# Designing a minibinder against a Marispirochaeta GntR-type protein

The target is an HTH gntR-type domain-containing protein from Marispirochaeta, and the sequence used here may be just one domain of it. The binding site is a mostly helical surface that mixes charged and hydrophobic side chains.

Target sequence: MLKQIIVLPIRERVASELRNAIFSGKFGPGYELRQDYLAKKFGVSRMPVREALHILSGEGIVELRTNKGAIVKEISKDFVREHFELRLILECEAIAKACIHVKDISELEYIHAQQKQAIDALDVEEISMCNQAFHMFIWKNANNKKMEMMLENLWNGLSTGIVVAPRIHATESYQEHSQMIDAIKDRNPELARDIMKKHITRSMGNMLMGISDHKNSLED

Starting binder, 91 residues: MFEAGLSDAEWYRELVRHTAKMARRTSPADRREIERMLREARDSDDAFIVYNYAFRIRFQMLLDRQAALREETARAGGSAGAQAVLERFLQ

Here is the predicted structure of the unmutated complex.
């Protein structure tokens, strides 16, 4: 009799900790992540560490080494462009499908109202959570489980852990999300695609600018 | 969000401040655990771990609230029923 796995997977917790350390700059490009060291550090066996490194490798954050570890990769502007190109293709189609499949917009309206409250309170963590929940609603309502899974993996690969949307762009996102809600209510997939395309393109531009500023600061 | 160029001590203080804010919006049991972890945090590395833990708890609570709204609107009759459920959730 197989028992149900109820706890958070250890491999996912290890991956999350490593991802956060890499994106915060604690482990810079070229840093060697050794399985035996990480296993001791986290107080776990080597298997969940190996699994976590494979997750991060699949996300393009590390490069696996044949001798029980990985090397932290540099997050380049090309990496960001490739990430957003896939998001653009998939998310534009997801919102177009959501225009067809959404039966009740109330959940999205709730997320949008919470986003407004978070912006008014200057609550950067809640702004980030509401933004992610807004996009996840659209993916879930595209009625395509493979698309939903792919978008979740893409989002986790660059934006998991401590991902804080710049507060100066939050009002623009809120306004674009409002336009998306209206397009979905109107059952207008072509308008919804256009709005999402502009939204994702602007988000990419903001991240590319942020990487340049962040890299210069971390460099010294 | 966090400013570039912060010292380790400044990073520590910012992470603790943001984590404590999130913890106040978690269950009493989760809040006690987060606050215990913060008291044991010795530097910005430790505080960063606690910050991400609190963030994930808060995000799951948001998702759970959305699932509850989805279930209630599914049971509601028509657009007026769904709107009434939404209004209750926004209070």
């Amino acid at each position: 009799m197989l028992k149900q796995i109820i706890v958070l997977p250890i491999r996912e917790r290890v991956a999350s900790e490593l991802r956060n350390a890499i994106f915060s700059g604690k482990f810079g490009p070229g840093y060697e992540l050794r399985q035996d060291y990480l296993a001791k550090k986290f107080g776990v066996s080597r298997m969940p560490v190996r699994e976590a490194l494979h997750i991060l490798s699949g996300e393009g954050i590390v490069e696996l080494r044949t001798n029980k570890g990985a090397i932290v990769k540099e997050i380049s502007k090309d990496f960001v462009r490739e990430h957003f190109e896939l998001r653009l293709i998939l998310e534009c189609e997801a919102i177009a499908k959501a225009c067809i499949h959404v039966k009740d917009i109330s959940e999205l309206e709730y997320i949008h109202a919470q986003q407004k409250q978070a912006i008014d309170a200057l609550d950067v963590e809640e702004i980030s959570m509401c933004n992610q929940a807004f996009h996840m609603f659209i993916w879930k309502n595209a009625n395509n489980k493979k698309m939903e899974m792919m978008l979740e993996n893409l989002w986790n690969g660059l934006s998991t852990g401590i991902v804080v949307a710049p507060r100066i762009h939050a009002t623009e996102s809120y306004q674009e999300h409002s336009q998306m809600i209206d397009a979905i209510k109107d059952r207008n997939p072509e308008l919804a695609r256009d709005i999402m395309k502009k939204h994702i393109t602007r988000s990419m531009g903001n991240m590319l600018m942020g990487i340049s500023d962040h890299k210069n600061s971390l460099e010294d | 969000m966090f400013e570039a160029g912060l010292s380790d001590a400044e990073w520590y203080r910012e992470l603790v401040r943001h984590t404590a804010k999130m913890a106040r919006r978690t269950s009493p049991a989760d809040r006690r655990e987060i606050e215990r972890m913060l008291r044991e945090a010795r530097d910005s590395d430790d505080a960063f771990i606690v910050y991400n833990y609190a963030f994930r708890i808060r995000f799951q609570m948001l998702l759970d609230r959305q699932a509850a709204l989805r279930e209630e609107t599914a049971r509601a009759g028509g657009s007026a029923g769904a709107q009434a459920v939404l209004e209750r959730f926004l209070q």

All structures here are computed, as is every verdict on whether a change helps, harms or leaves binding alone; nothing is measured. Each step is compared with the baseline, the best design so far.

## The central helix and its flanks

Step 1. What follows from changing the binder's H to R at position 18, N to Q at position 52 and Q to H at position 66?

Result: Binding is predicted to weaken sharply. In the baseline, H18 hydrogen-bonds to target E125, N52 hydrogen-bonds to target N20, and Q66 rests against target E107 and I111. The variant cannot be placed reliably on the target, and this step cannot separate the three changes.

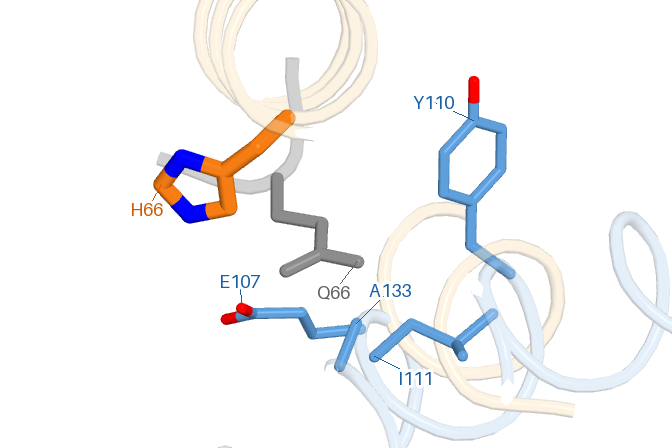
Q to H at position 66 near target E107, Y110 and I111, with the old side chain gray, the new one orange and target residues blue. The close-ups each come from a single predicted structure, whose polar contacts are dashed; the text follows the consensus of the predictions, so the two can differ.

Step 2. How does F to M at position 55, in binder helix 3, affect binding?

Result: The prediction is much weaker binding. F55 lies against target E125, S128 and M129, whereas the methionine variant has no dependable placement. Methionine is also hydrophobic, so the ring's broad, rigid shape may be what matters.

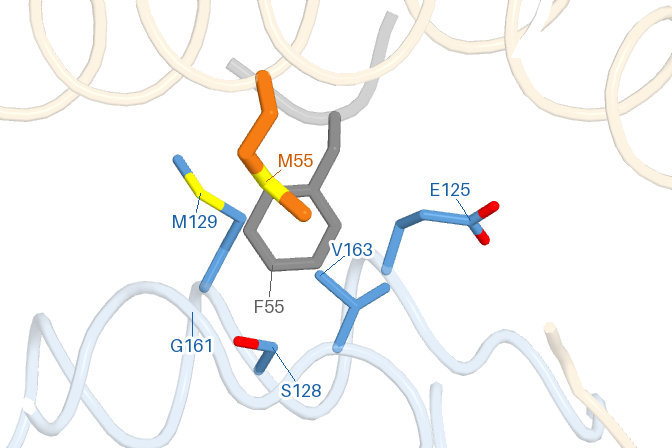
F to M at position 55, beside target E125, S128 and M129.

Step 3. One helical turn along, what does F to S at position 59 do?

Result: This is predicted to weaken binding greatly, leaving the binding mode uncertain. F59 covers target M129, Q132 and M136, and a small, polar serine probably leaves those methionines exposed.

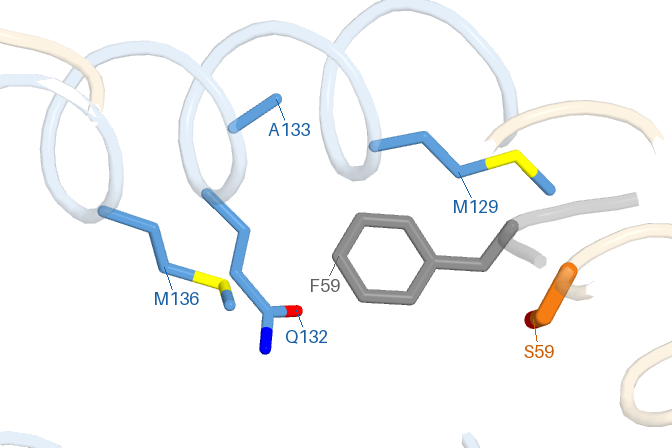
F to S at position 59, near target M129, Q132 and M136.

## The binder's opening loop and first helix

Step 4. What is the effect of F to M at position 2?

Result: Predicted binding falls steeply. F2 leans on I162 in a target loop, and with methionine no trustworthy complex emerges. The ring may cover I162 better, though that contact hardly explains so large a loss.

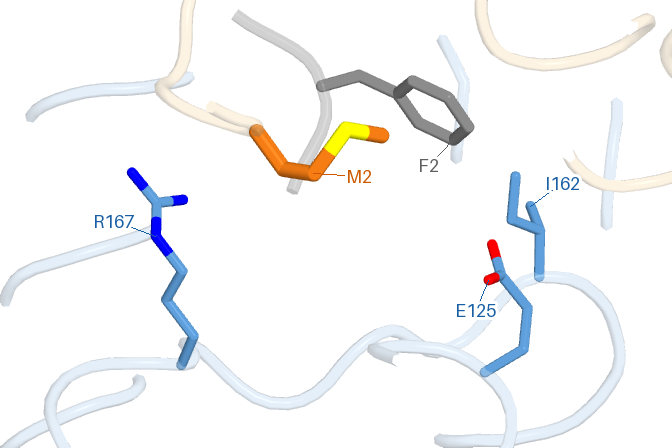
F to M at position 2, near target E125, I162 and R167.

Step 5. How does the binder fare with R to K at position 24?

Result: The change is predicted to strengthen binding, and the variant becomes the baseline. Neither side chain keeps a contact with the target, so the effect is presumably indirect. Elsewhere, binder D46 gains a salt bridge to target K41 and binder F48 reaches target E17. Less favorably, binder R42 approaches the like-charged K41, and binder D45 stops packing against target K26.

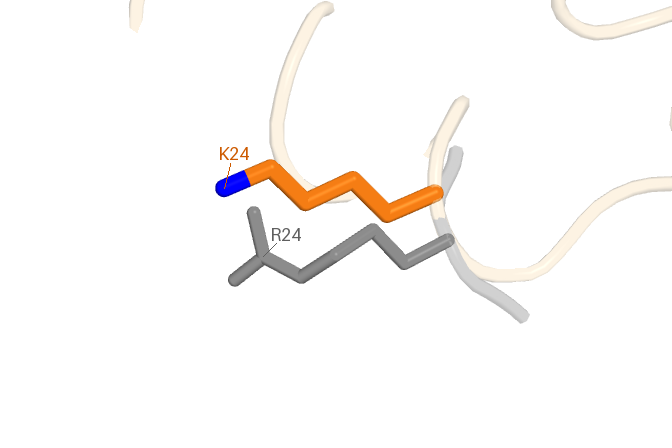
R to K at position 24, with no target residue close enough to draw.

## Around target M129 and Y110

Step 6. What happens with R to Y at position 58?

Result: Binding is expected to be far weaker, and the complex becomes uncertain. R58 forms a salt bridge with target E126 while lying along M129. Tyrosine could offer packing, but it lacks the positive charge that likely matters here.

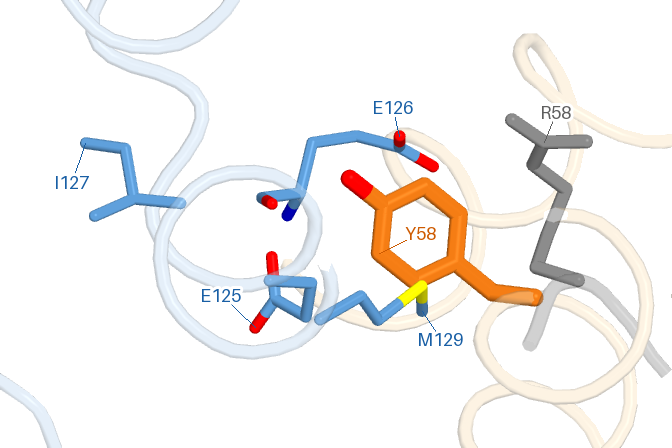
R to Y at position 58, near target E126 and M129.

Step 7. In binder helix 4, what comes of L to Y at position 90?

Result: A large drop in binding is predicted. L90 fits against target Y110 and A113, while the tyrosine variant settles into no credible arrangement. A longer, hydroxyl-tipped ring may crowd this spot.

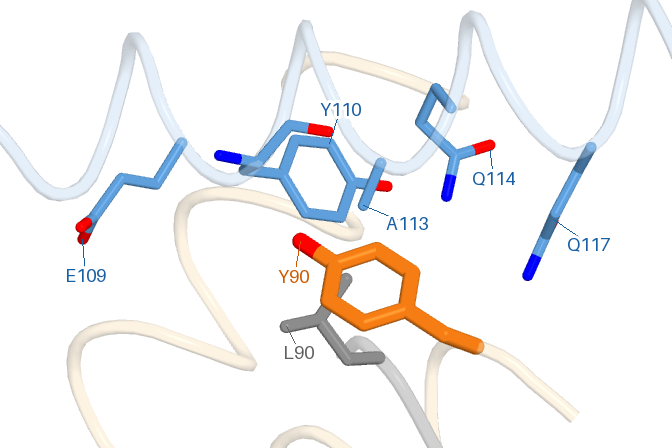
L to Y at position 90, near target Y110, A113 and Q114.

Step 8. What does Q to H at position 66 do on its own?

Result: It is predicted to weaken binding severely, again with no reliable placement. Glutamine's flexible chain lies along target E107 and I111, where a rigid, polar ring may fit poorly. This change could account for step 1, though that does not clear the other two.

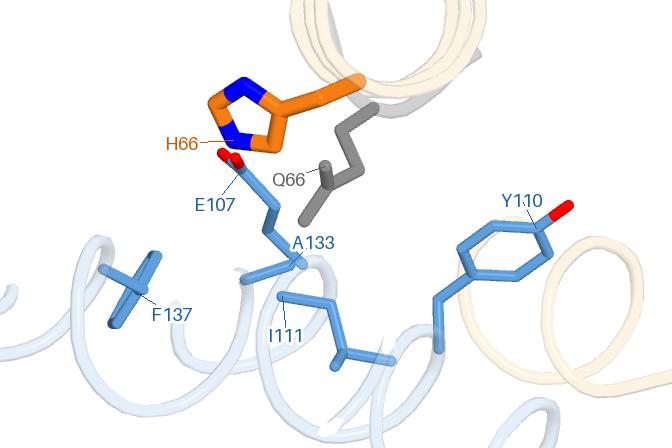
Q to H at position 66, near target E107, Y110 and I111.

## Both ends of helix 3

Step 9. What is the joint effect of D to A at position 45, I to H at position 49 and Q to L at position 66?

Result: Together they are predicted to strengthen binding, and all three enter the baseline. A45 gives up the aspartate's salt bridge to target K26, hydrogen bond to Y37 and packing on Y37 and K41. Binder D43 also loses a salt bridge to K41.

Where I49 rested on target K41 and F42, H49 hydrogen-bonds to target E17. L66 retains the contacts with target E107 and I111 and adds Y110, plausibly because a branched hydrocarbon suits those nonpolar surfaces. No single change can claim the gain.

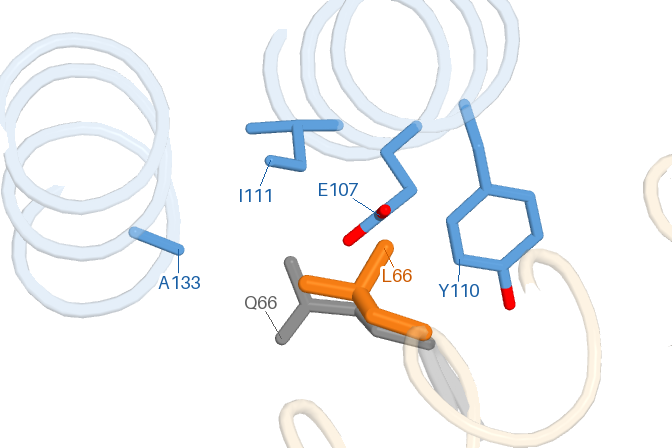
Q to L at position 66, against target E107, Y110 and I111.

## Back at the binder's N-terminal end

Step 10. What does T to S at position 19 bring?

Result: Predicted binding is essentially unchanged, so T19 stays. Neither residue engages the target steadily. Binder D43 regains its salt bridge to target K41, with no evident benefit.

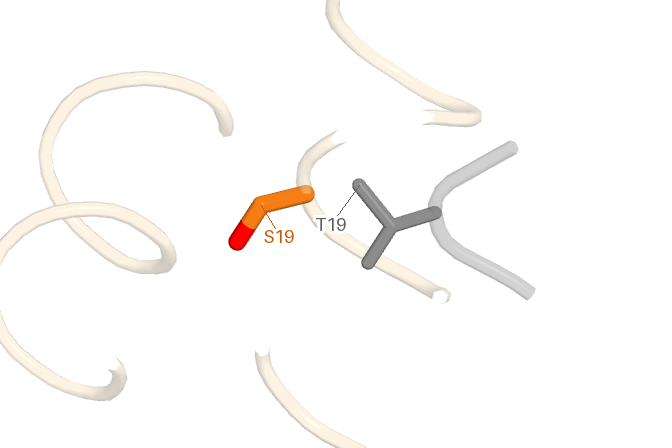
T to S at position 19, with no target residue near enough to show.

Step 11. And E to F at position 3?

Result: The change is predicted to preserve binding and is not kept. E3 has no lasting target contact, and the new ring only grazes target S24 and I162, probably burying too little surface to matter.

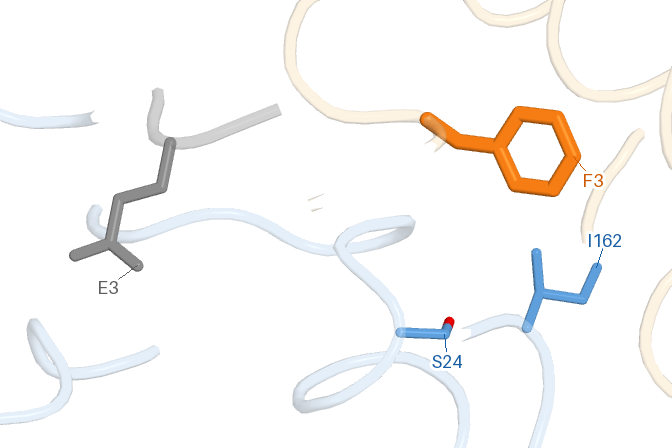
E to F at position 3, near target S24 and I162.

## Along helix 3

Step 12. What follows from A to D at position 45, restoring the starting residue?

Result: Stronger binding is predicted, making this the new baseline. Alanine holds no steady contact, whereas aspartate recovers the salt bridge to target K26, the hydrogen bond to Y37 and the packing on Y37 and K41. Binder D43 again pairs with K41, and binder Y51 hydrogen-bonds to the backbone of target I162. A negative charge appears to suit this lysine-rich patch, so the gain in step 9 probably came from H49, L66 or both.

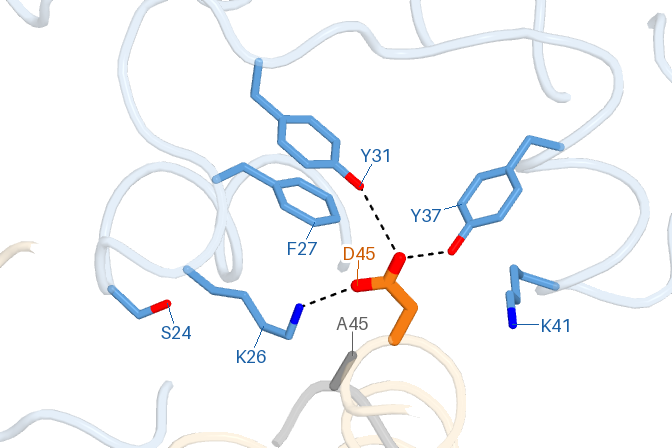
A to D at position 45, near target K26, Y37 and K41.

Step 13. What happens with A to Y at position 4, F to D at position 48 and F to L at position 55?

Result: The set is predicted to weaken binding and is dropped. Y4 loses alanine's contact with target H214. D48 keeps target K26 but lets go of N20 and A21, and L55 keeps target E125 and M129 but loses S128 and T160. The binder shifts, breaking its hydrogen bonds from S44 to target K26 and from H49 to target E17. Losing both rings plausibly reduces packing, but the blame cannot be divided.

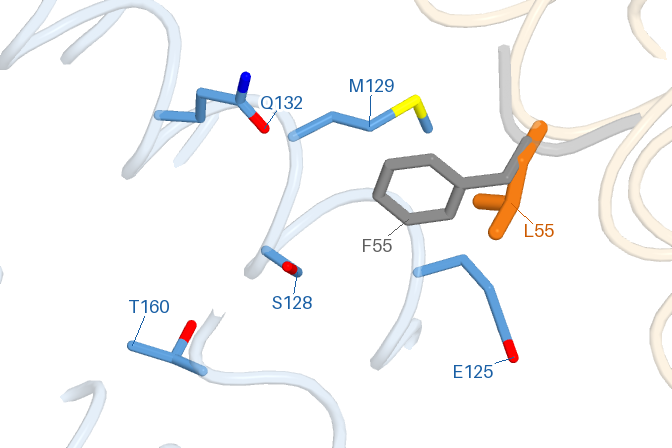
F to L at position 55, near target E125, S128, M129 and T160.

Step 14. How does L to M at position 63 compare?

Result: Predicted binding stays about level, and the baseline stands. L63 has no persistent target contact, while methionine reaches target A133. Binder Y51 meanwhile loses its hydrogen bond to the I162 backbone, perhaps offsetting that contact.

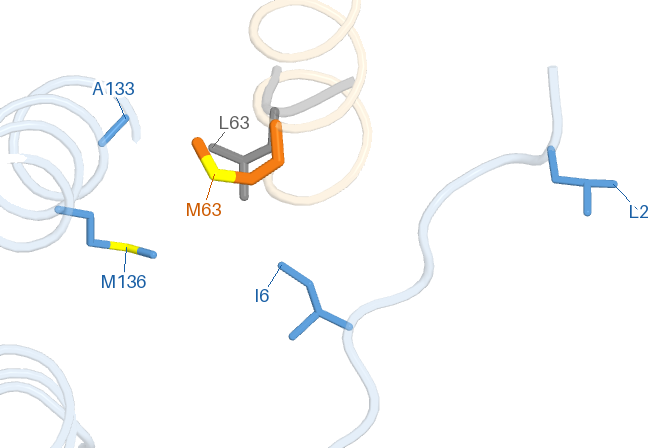
L to M at position 63, near target A133 and M136.

Step 15. What about L to Q at position 63?

Result: This too is predicted to leave binding much the same, and leucine stays. Glutamine only brushes target A133, and the same Y51 hydrogen bond disappears. Similar outcomes for polar and nonpolar side chains suggest a tolerant position at the rim.

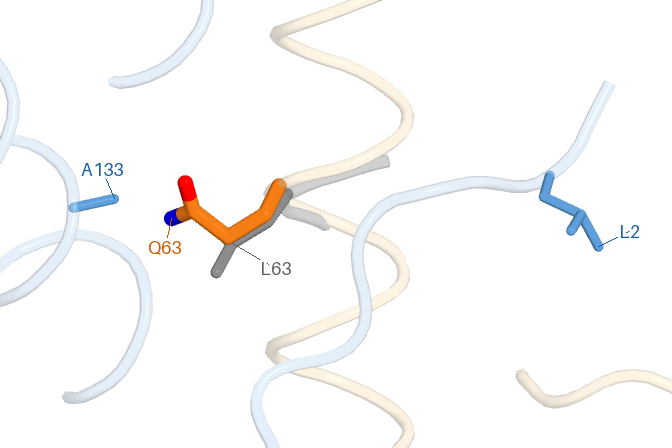
L to Q at position 63, near target L2 and A133.

## What this target wants

The best design comes from step 12. It carries R to K at position 24, I to H at position 49 and Q to L at position 66, and is predicted to bind far more strongly than the start, with a confidently modelled interface.

Final binder: MFEAGLSDAEWYRELVRHTAKMAKRTSPADRREIERMLREARDSDDAFHVYNYAFRIRFQMLLDRLAALREETARAGGSAGAQAVLERFLQ

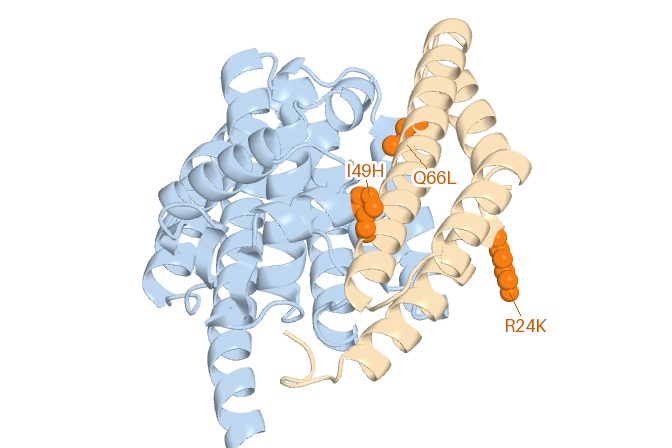
The final complex, with the target pale blue, the binder pale orange and side chains that differ from the start as orange spheres.

The predictions favor a binder whose helix 3 carries the interface, with phenylalanines at positions 55 and 59 around target M129 and a positive R58 facing target E126. At one end, they favor acidic D45 beside target K26, Y37 and K41. At the other, they favor leucine at position 90 against target Y110. Binder H49 facing target E17 and L66 against target Y110 and I111 are supported only as a pair. Binder F2 and K24 are also preferred, for reasons the contacts leave unclear, while positions 3, 19 and 63 tolerate the changes tried.

The predictions argue against methionine at position 2 or 55, alanine at 45, serine at 59, tyrosine at 58 or 90, and histidine at 66.